The starting design was an antibody Fv set against a DUF4288 domain-containing protein from Bacillales. Every structure and binding outcome described here came from prediction, and none was measured.

Target sequence: MRWEEVREQFPNEWIVCEALKSRSEEGYWLVDEVAVIDRFDDSAVAMKRYYELHREQPYREYGFFHTSREKLELREKWAGVRGPR

Starting design: VH: QVELVQSGAEVKKPGESLKISCKGSGYSITDDIIGWVRQAPGKGLEWMGIIFPEGGDTRYSPSFQGQVTISADKSISTAYLQWSSLKASDTAMYYCARTPLYRGGGAFNYWGQGTLVTVSS VL: DIALTQPASVSGSPGQSITISCTGTSSDVIDYDPISWYQQHPGKAPKLMIYEVSFRPSGVSNRFSGSKSGNTASLTISGLQAEDEADYYCSSLGLPEVGWVFGGGTKLTVL

The two are predicted to dock like this:
């Protein structure tokens, strides 16, 4: 789903998702489309679920975002802690 | 430049209120979870709590629940730590720090410069 | 009732390797929870050196490595340099009740 569609369908929720369509551009990670995995009204439950997924598959592009966020345009310096291996 | 910029040092008396700030510069704090960490003089780091600036949810350490208020203003990319009535034992350095919502977690990968709060008669 | 125990101090000579330990009060803490390590120079904010037990953020020297065995996480610094002299903290994120715990800190002296 496009993030805009996720926001319209699931307003005011925490979305645990995987990036399906994304790119890096000029120091930003731009996420256009996601697969919705789970939805929660509680941030801590969403964070727990995200980390369960991340622990099992650490290189998959999982995230958890609140639908009050207009766009998934994330500064890459802050995009995550994952560095070169 | 991308950084967390905290408000300046404070000298207060017991019983006074205080609100200190942590501003995301070069990015929006809505990209993050913002945490507050206390360090008393000559002591270690203590986690106080976090805010999810999207949605506004807060979580507090049991030691700080009811002692402080964590808040954010998304429109100015700023998180706050607030006391209604300071105690001398609140004398410490206070750091804000961020942890991401994606590509890992469980670590504070960027920290503000700290705000020294001194509470004395 | 979760705590992380670190030695109060460690020391080493330039060029040597040293290891700082971080032991949980329960093996579930170290085996389950994400473990991170922070370096703090006097008067400075902490800096993340290791996350998720063994991974380095971009810009952290490969002289810093992390590992775990049982209920103990370890930070190893190889090729010690004078600038490595600092305080080092381990930390864990507890789940499902989201909360962080820091170790008491270890003062590293480079002699």
């Amino acid at each position: 789903m496009r993030w805009e569609e996720v926001r319209e369908q699931f307003p005011n929720e925490w979305i645990v998702c995987e990036a399906l369509k994304s790119r890096s551009e000029e120091g930003y990670w731009l996420v256009d489309e996601v697969a919705v995995i789970d939805r929660f009204d509680d941030s801590a439950v969403a964070m727990k679920r995200y980390y369960e997924l991340h622990r099992e598959q650490p290189y998959r592009e999982y995230g958890f975002f609140h639908t009050s966020r207009e766009k998934l345009e994330l500064r890459e310096k802050w995009a995550g802690v994952r560095g070169p291996r | 430049q991308v950084e967390l910029v905290q408000s300046g040092a404070e000298v207060k008396k017991p019983g006074e209120s205080l609100k200190i700030s942590c501003k995301g510069s070069g990015y929006s704090i809505t990209d993050d979870i913002i945490g507050w960490v206390r360090q008393a003089p000559g002591k270690g780091l203590e986690w106080m709590g976090i805010i999810f600036p999207e949605g506004g949810d807060t979580r507090y350490s049991p030691s700080f629940q009811g002692q402080v208020t964590i808040s954010a203003d998304k429109s100015i990319s700023t998180a706050y730590l607030q006391w209604s009535s300071l105690k001398a034992s609140d004398t410490a350095m206070y750091y804000c720090a961020r942890t991401p919502l994606y590509r890992g977690g469980g670590a504070f990968n960027y920290w503000g410069q700290g705000t020294l709060v001194t509470v004395s008669s | 009732d979760i705590a992380l125990t670190q030695p109060a101090s460690v020391s080493g000579s330039p060029g040597q390797s040293i290891t700082i330990s971080c032991t949980g009060t329960s093996s579930d803490v170290i085996d389950y929870d994400p473990i991170s390590w922070y370096q703090q120079h006097p008067g400075k904010a902490p800096k993340l050196m290791i996350y998720e037990v063994s991974f380095r953020p971009s810009g952290v020297s490969n002289r810093f490595s992390g590992s775990k065995s049982g209920n103990t996480a370890s930070l190893t610094i190889s090729g010690l340099q004078a600038e490595d002299e600092a305080d080092y903290y381990c930390s864990s994120l507890g789940l499902p009740e989201v909360g962080w715990v820091f170790g008491g800190g270890t003062k590293l002296t480079v002699l």

Residues are numbered sequentially along each chain, not by an antibody scheme. The heavy-chain CDR3 loop lay at the centre of the interface, reaching target W29, F64 and F65 on the strands. Heavy-chain CDR1 and CDR2 met target R69, with CDR2 also covering W14 and S43. The light chain sat mainly along a target helix bearing M47, Y51, H54 and R55. Each trial edited the best design so far, called the template.

Trial 1 paired heavy-chain R103I with light-chain F55W. The arginine had formed a salt bridge with target E61, leaned on W29 and A79, and made backbone hydrogen bonds to Y50 and V81, while the phenylalanine only grazed Y59. Taken together, the edits appeared binding-neutral in the prediction, and the template stayed. The isoleucine met target W78 and the tryptophan met G83 and P84, so new packing may have offset the lost polar contacts.

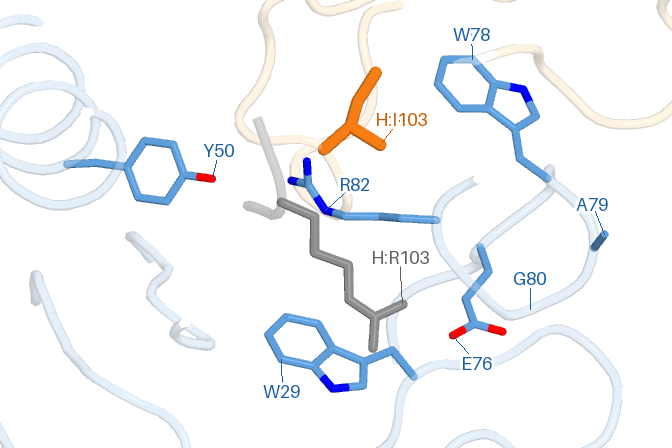
Heavy-chain R103I, with the old side chain in gray, the new one in orange, and target residues including W29, Y50 and W78 in blue. Each close-up shows one of several predicted models, with close polar atoms joined by dashes; the text counts only contacts that most of the models share.

Trial 2 made light-chain E52M, replacing a CDR2 glutamate that hydrogen-bonded to target H54. Applied to the template, it was predicted to disfavor binding. Methionine rested against target H54 and R55 but lost the hydrogen bond, which suggests that the histidine was better served by a polar partner.

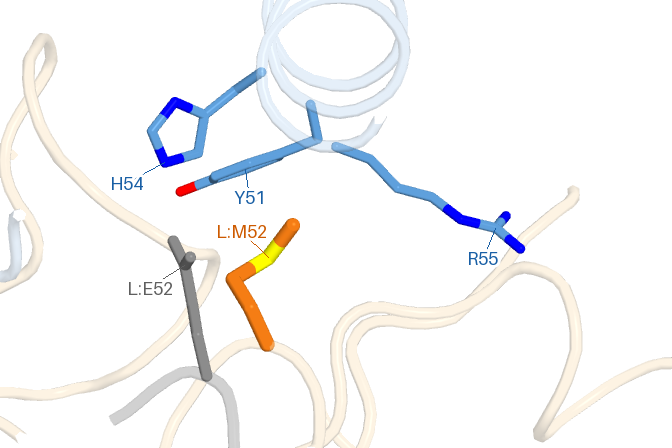
Light-chain E52M beside target Y51, H54 and R55.

Trial 3 combined heavy-chain L101M and G105D in CDR3. The leucine had touched target F64 and F65 and shared a backbone hydrogen bond with F64, while the glycine brushed Y51. The double substitution enhanced predicted affinity and became the template. Methionine kept the backbone bond and lay against target W14 and F64, whereas the aspartate hardly reached Y51. A flexible side chain fitting between aromatic rings is a plausible explanation, though the trial did not separate the two edits.

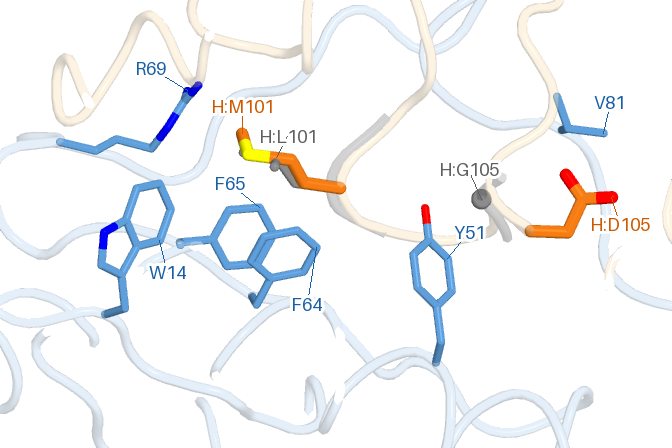
Heavy-chain L101M and G105D with target W14, Y51, F64 and F65.

Trial 4 tried light-chain E52L, at the glutamate that still bonded to target H54. With the template as the baseline, it sharply lowered computed affinity. Leucine made only glancing contact with the histidine. Its side chain cannot accept a hydrogen bond, which probably contributed to the loss.

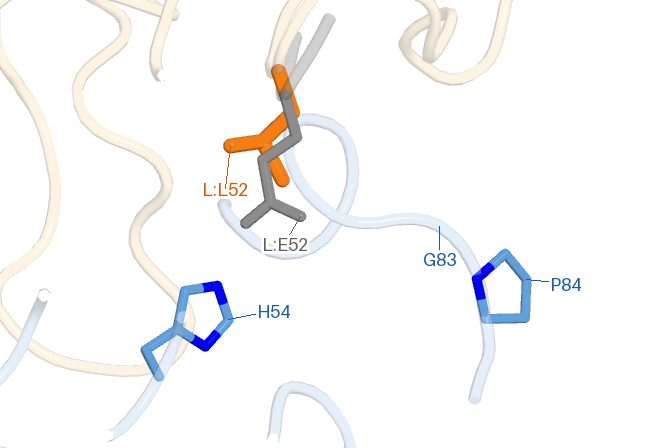
Light-chain E52L near target H54, G83 and P84.

Trial 5 brought in light-chain L93V and L95G in CDR3. Both leucines had touched target Y51, and the second also reached K48. With these edits, the complex was expected to be about as stable as before, so the template stood. Valine kept the contact with target Y51 and glycine had no lasting partner, suggesting that this edge tolerated smaller side chains.

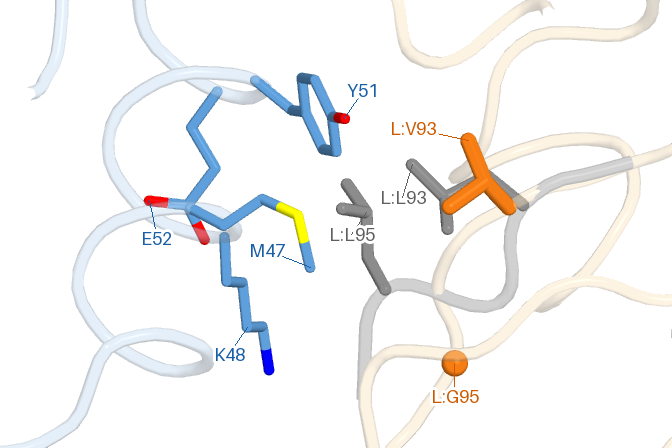
Light-chain L93V and L95G near target M47, K48 and Y51.

Trial 6 repeated light-chain E52M on the updated template, again replacing the hydrogen-bond partner of target H54. This variant was predicted to bind far less tightly than the template. Methionine touched the histidine without bonding to it, and the backbone bond between heavy-chain M101 and target F64 also disappeared. Nonpolar contact again seemed a poor substitute for the carboxylate.

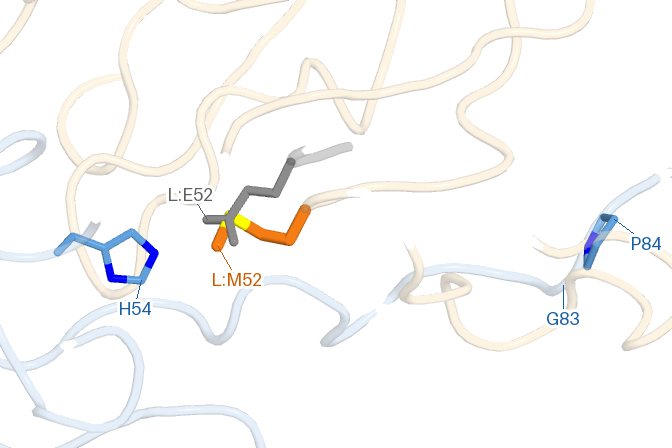
Light-chain E52M with target H54, G83 and P84.

Trial 7 made heavy-chain G26S in CDR1, where the glycine backbone had hydrogen-bonded to target R75. Taken on its own, the edit appeared binding-neutral in the model and was not kept. Serine held no consistent contact with the target, so that peripheral bond probably mattered little.

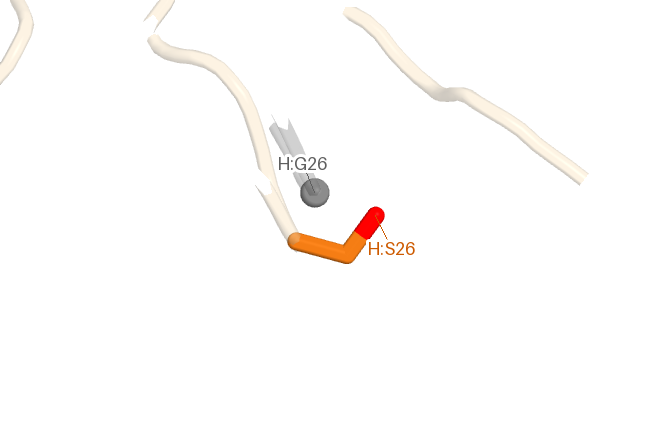
Heavy-chain G26S, with no target residue close enough to be drawn.

Trial 8 tested heavy-chain M101T, at the methionine lying against target W14 and F64. Applied to the template, it was predicted to be binding-neutral, and methionine stayed. Threonine gave up target W14 but kept the packing and backbone bond with F64, adding another hydrogen bond to that residue's backbone. The polar gain may have balanced the lost packing.

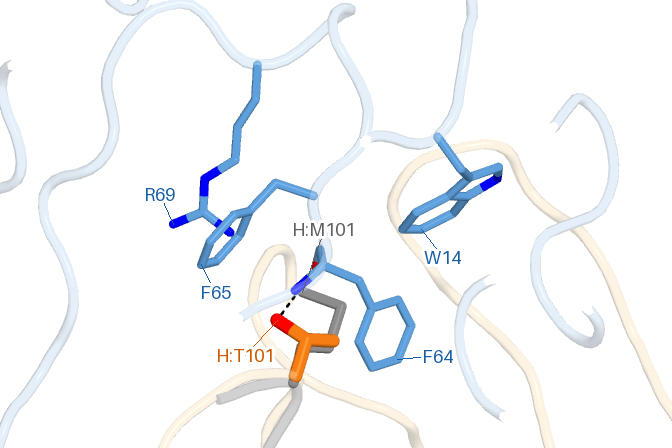
Heavy-chain M101T among target W14, F64, F65 and R69.

Trial 9 made heavy-chain Y102V, replacing a CDR3 tyrosine nestled among target W29, F65, L74 and A79. The substitution reduced predicted affinity. Valine touched target W29, L74 and E76, and its loop neighbours lost their backbone bonds to F64 and Y50. The large ring may have both filled this hydrophobic patch and held the loop in position.

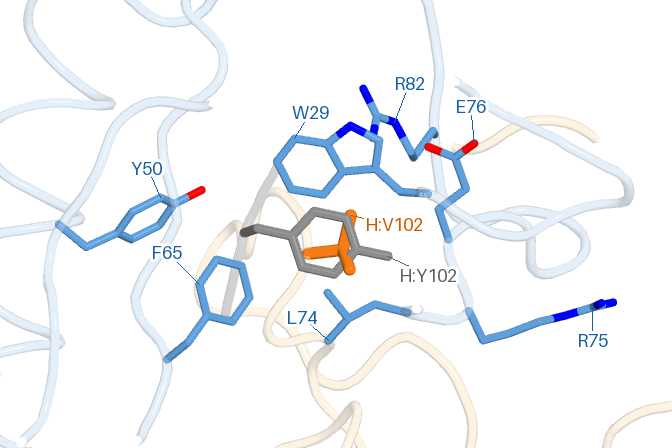
Heavy-chain Y102V with target W29, F65, L74 and E76.

Trial 10 tried light-chain Y32N in CDR1, where the tyrosine's backbone had bonded to target R55. Relative to the template, the edit lowered modelled affinity. Asparagine scarcely reached the arginine, so the tyrosine side chain may have helped place the backbone for that bond.

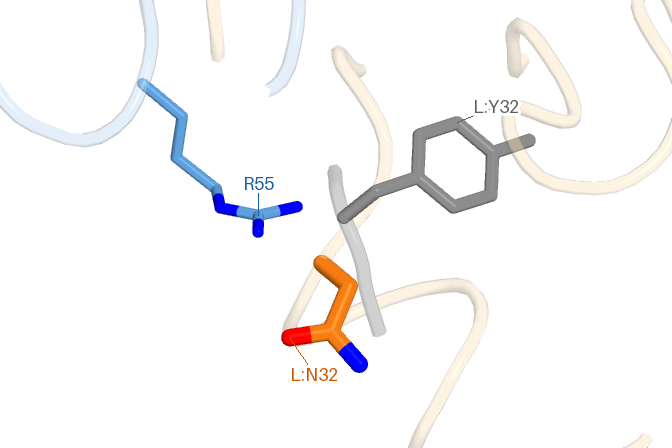
Light-chain Y32N beside target R55.

Trial 11 moved next door with light-chain D33Q, at an aspartate that only skimmed target R55. With this edit, the complex was expected to be less stable. Glutamine found no regular partner. Opposite charges attract even without close contact, so removing an acid near the arginine may explain the decline.

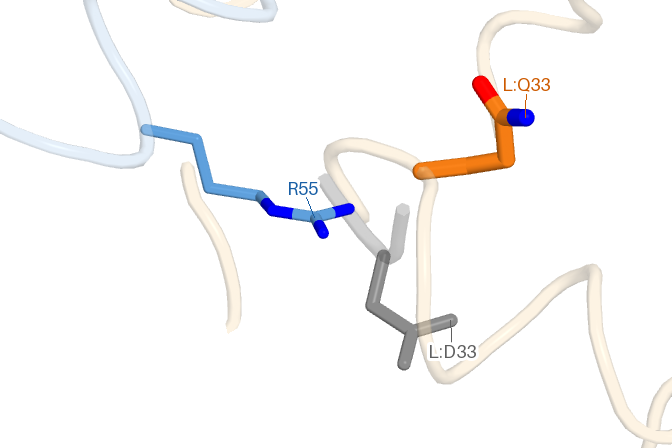
Light-chain D33Q beside target R55.

Trial 12 combined heavy-chain P100L and G104S in CDR3. The proline had rested on target A79, and the glycine backbone had bonded to Y50. The variant was predicted to bind much less tightly than the template. Leucine met target E76 and K77, serine bonded to Y51, and the antibody shifted on the target. Proline restricts a backbone and glycine permits unusual turns, so either replacement could have upset the loop's shape.

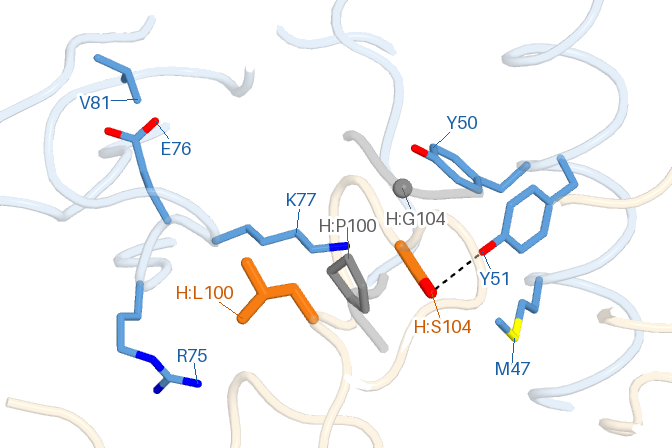
Heavy-chain P100L and G104S with target Y50, Y51, E76 and K77.

Trial 13 made heavy-chain Y102L, at the tyrosine contacting target W29, F65, L74 and A79. Taken on its own, it appeared to strongly disfavor binding in the prediction. Leucine kept the first three contacts, but heavy-chain R103 lost its backbone bond to target Y50. Hydrophobicity alone seemed insufficient, although the contacts did not explain why leucine fared worse than valine.

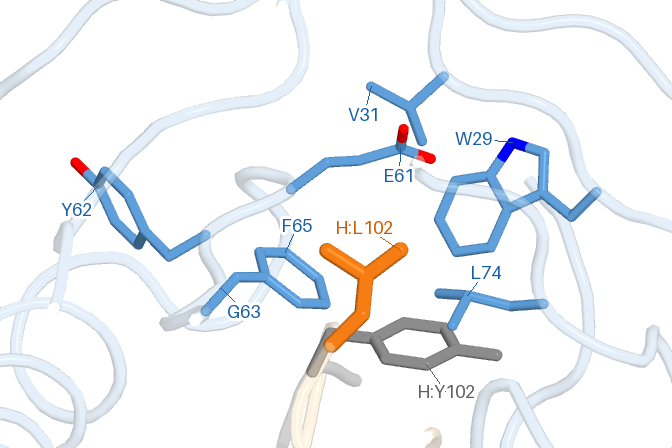
Heavy-chain Y102L among target W29, F65 and L74.

Trial 14 paired heavy-chain Y102F with R103F. The tyrosine occupied the same patch, while the arginine lay on target W29 and formed salt bridges with E61 and E76. Applied to the template, the pair was predicted to disfavor binding by a wide margin. Both phenylalanines touched target W29, but the salt bridges were gone, as was the loop's backbone bond to F64. The missing hydroxyl, the missing charge or both could have been responsible.

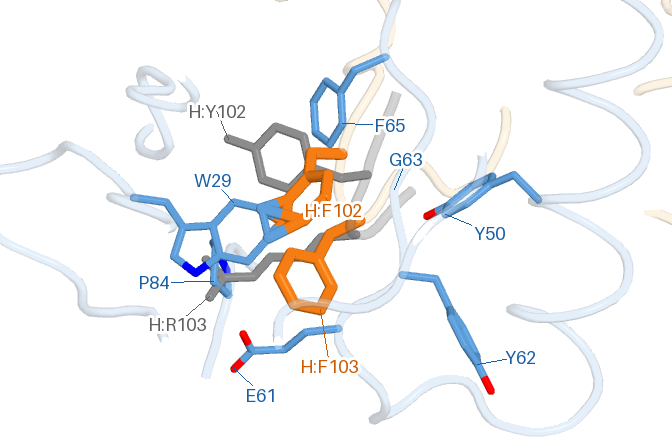
Heavy-chain Y102F and R103F with target W29, Y50, E61 and F65.

Trial 15 combined heavy-chain G55K in CDR2 with light-chain P34Y in CDR1. The glycine had just brushed target W14, and the proline had no persistent contact. The substitutions enhanced predicted affinity, giving a new template. Lysine hydrogen-bonded to target N12 and lay along W14 and H66. Tyrosine settled against target Y51, H54 and R55, bonding to the backbones of Y51 and R55, and light-chain D31 gained a salt bridge to target R55. Both larger side chains reached underused surface, so either or both may have supplied the gain.

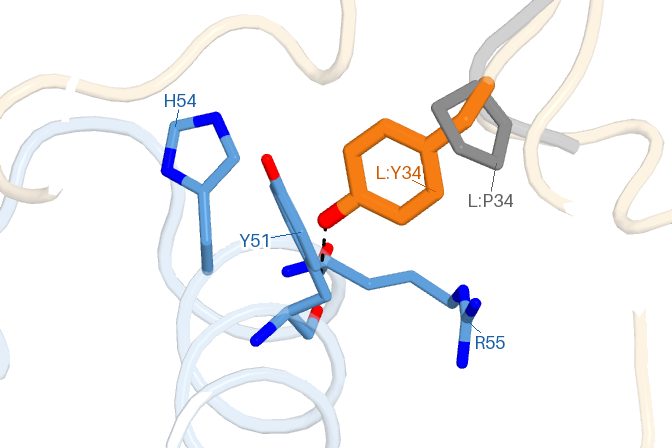
Light-chain P34Y beside target Y51, H54 and R55.

Trial 16 made heavy-chain F52Y in CDR2 and T99V in CDR3. The phenylalanine had sat among target W14, S43, M47 and F64, while the threonine grazed Y51. With the template as the baseline, the edits lowered computed affinity. Tyrosine kept the same partners, and valine lightly touched target M47 and Y51. The contacts offered little explanation, though a hydroxyl may have been unwelcome in that largely nonpolar patch.

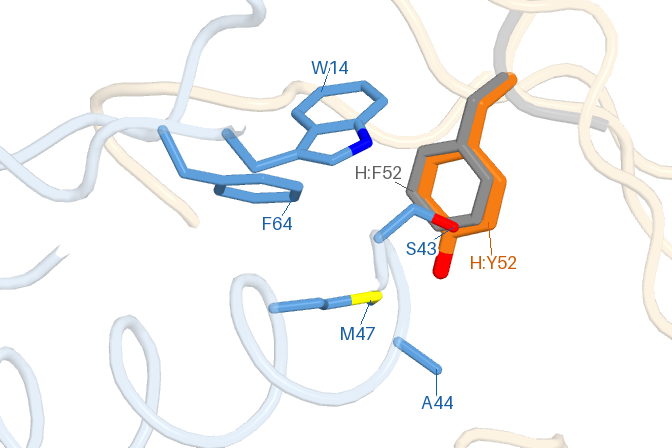
Heavy-chain F52Y among target W14, S43, M47 and F64.

Trial 17 tried heavy-chain R98I and M101Y in CDR3. The arginine had leaned on target W78, and the methionine on W14 and F64. With both edits, the complex was expected to be less stable. Tyrosine added contacts with target F65 and R69, but isoleucine lost W78, and heavy-chain T30 lost its bonds to target R69. Those losses may have outweighed the extra packing.

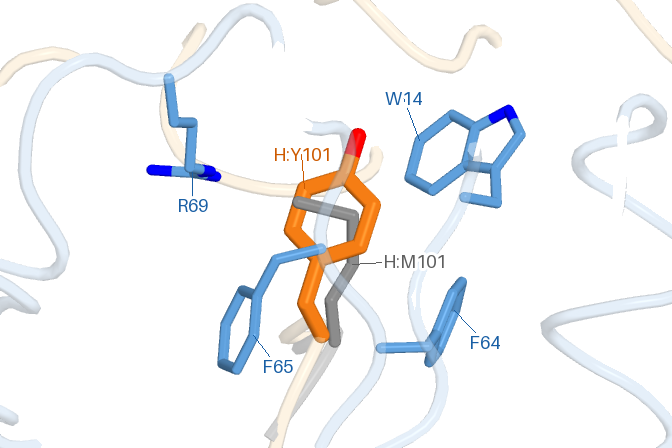
Heavy-chain M101Y with target W14, F64, F65 and R69.

Trial 18 made heavy-chain D105G, restoring glycine where the aspartate had no stable target contact. The variant was predicted to bind more tightly than the template and replaced it. Glycine only brushed target Y51 and H54, so direct contacts did not explain the gain. It may have eased the loop's turn or removed the cost of an unpaired charge.

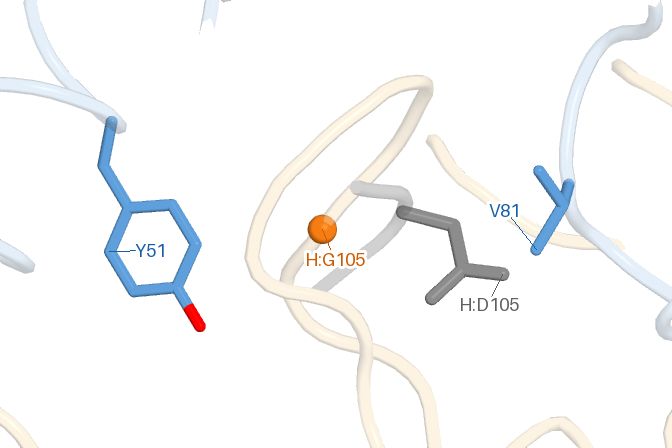
Heavy-chain D105G near target Y51 and V81.

That design was the best overall, carrying heavy-chain G55K and L101M and light-chain P34Y. Its interface was modelled with confidence, and its predicted binding was far better than that of the starting design.

Final design: VH: QVELVQSGAEVKKPGESLKISCKGSGYSITDDIIGWVRQAPGKGLEWMGIIFPEKGDTRYSPSFQGQVTISADKSISTAYLQWSSLKASDTAMYYCARTPMYRGGGAFNYWGQGTLVTVSS VL: DIALTQPASVSGSPGQSITISCTGTSSDVIDYDYISWYQQHPGKAPKLMIYEVSFRPSGVSNRFSGSKSGNTASLTISGLQAEDEADYYCSSLGLPEVGWVFGGGTKLTVL

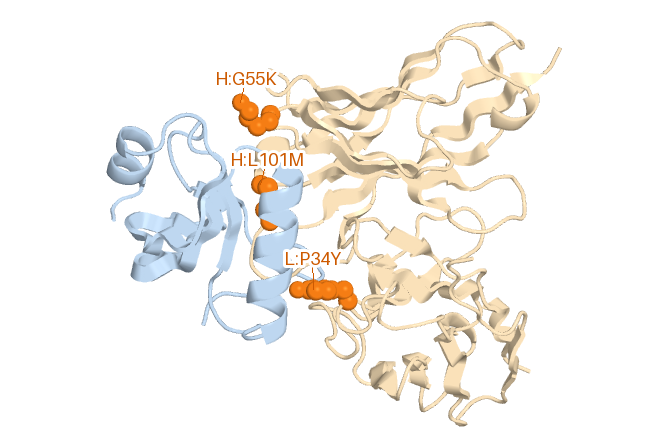
The whole final complex, with the target in pale blue, the binder in pale orange and the side chains that differ from the start as orange spheres.

On the target's strands, the predictions favored a heavy-chain CDR3 with tyrosine at 102 against target W29, F65 and L74, and a backbone bond from position 101 to target F64. Methionine and threonine served about equally there. Heavy-chain R103 paired with target E61 and E76, though one double edit replaced it without a predicted penalty. Glycine was preferred to aspartate at heavy-chain 105.

Along the helix, the predictions favored acidic and hydrogen-bonding partners: light-chain E52 for target H54, and light-chain Y32 and D33 near target R55. Tyrosine at light-chain 34 and lysine at heavy-chain 55 were favored as a pair, each combining packing with hydrogen bonding. The clearest things to avoid were nonpolar residues at light-chain 52 and aliphatic ones at heavy-chain 102. The heavy-chain pairs P100L with G104S and Y102F with R103F were also strongly disfavored, and F52Y with T99V and R98I with M101Y less severely so.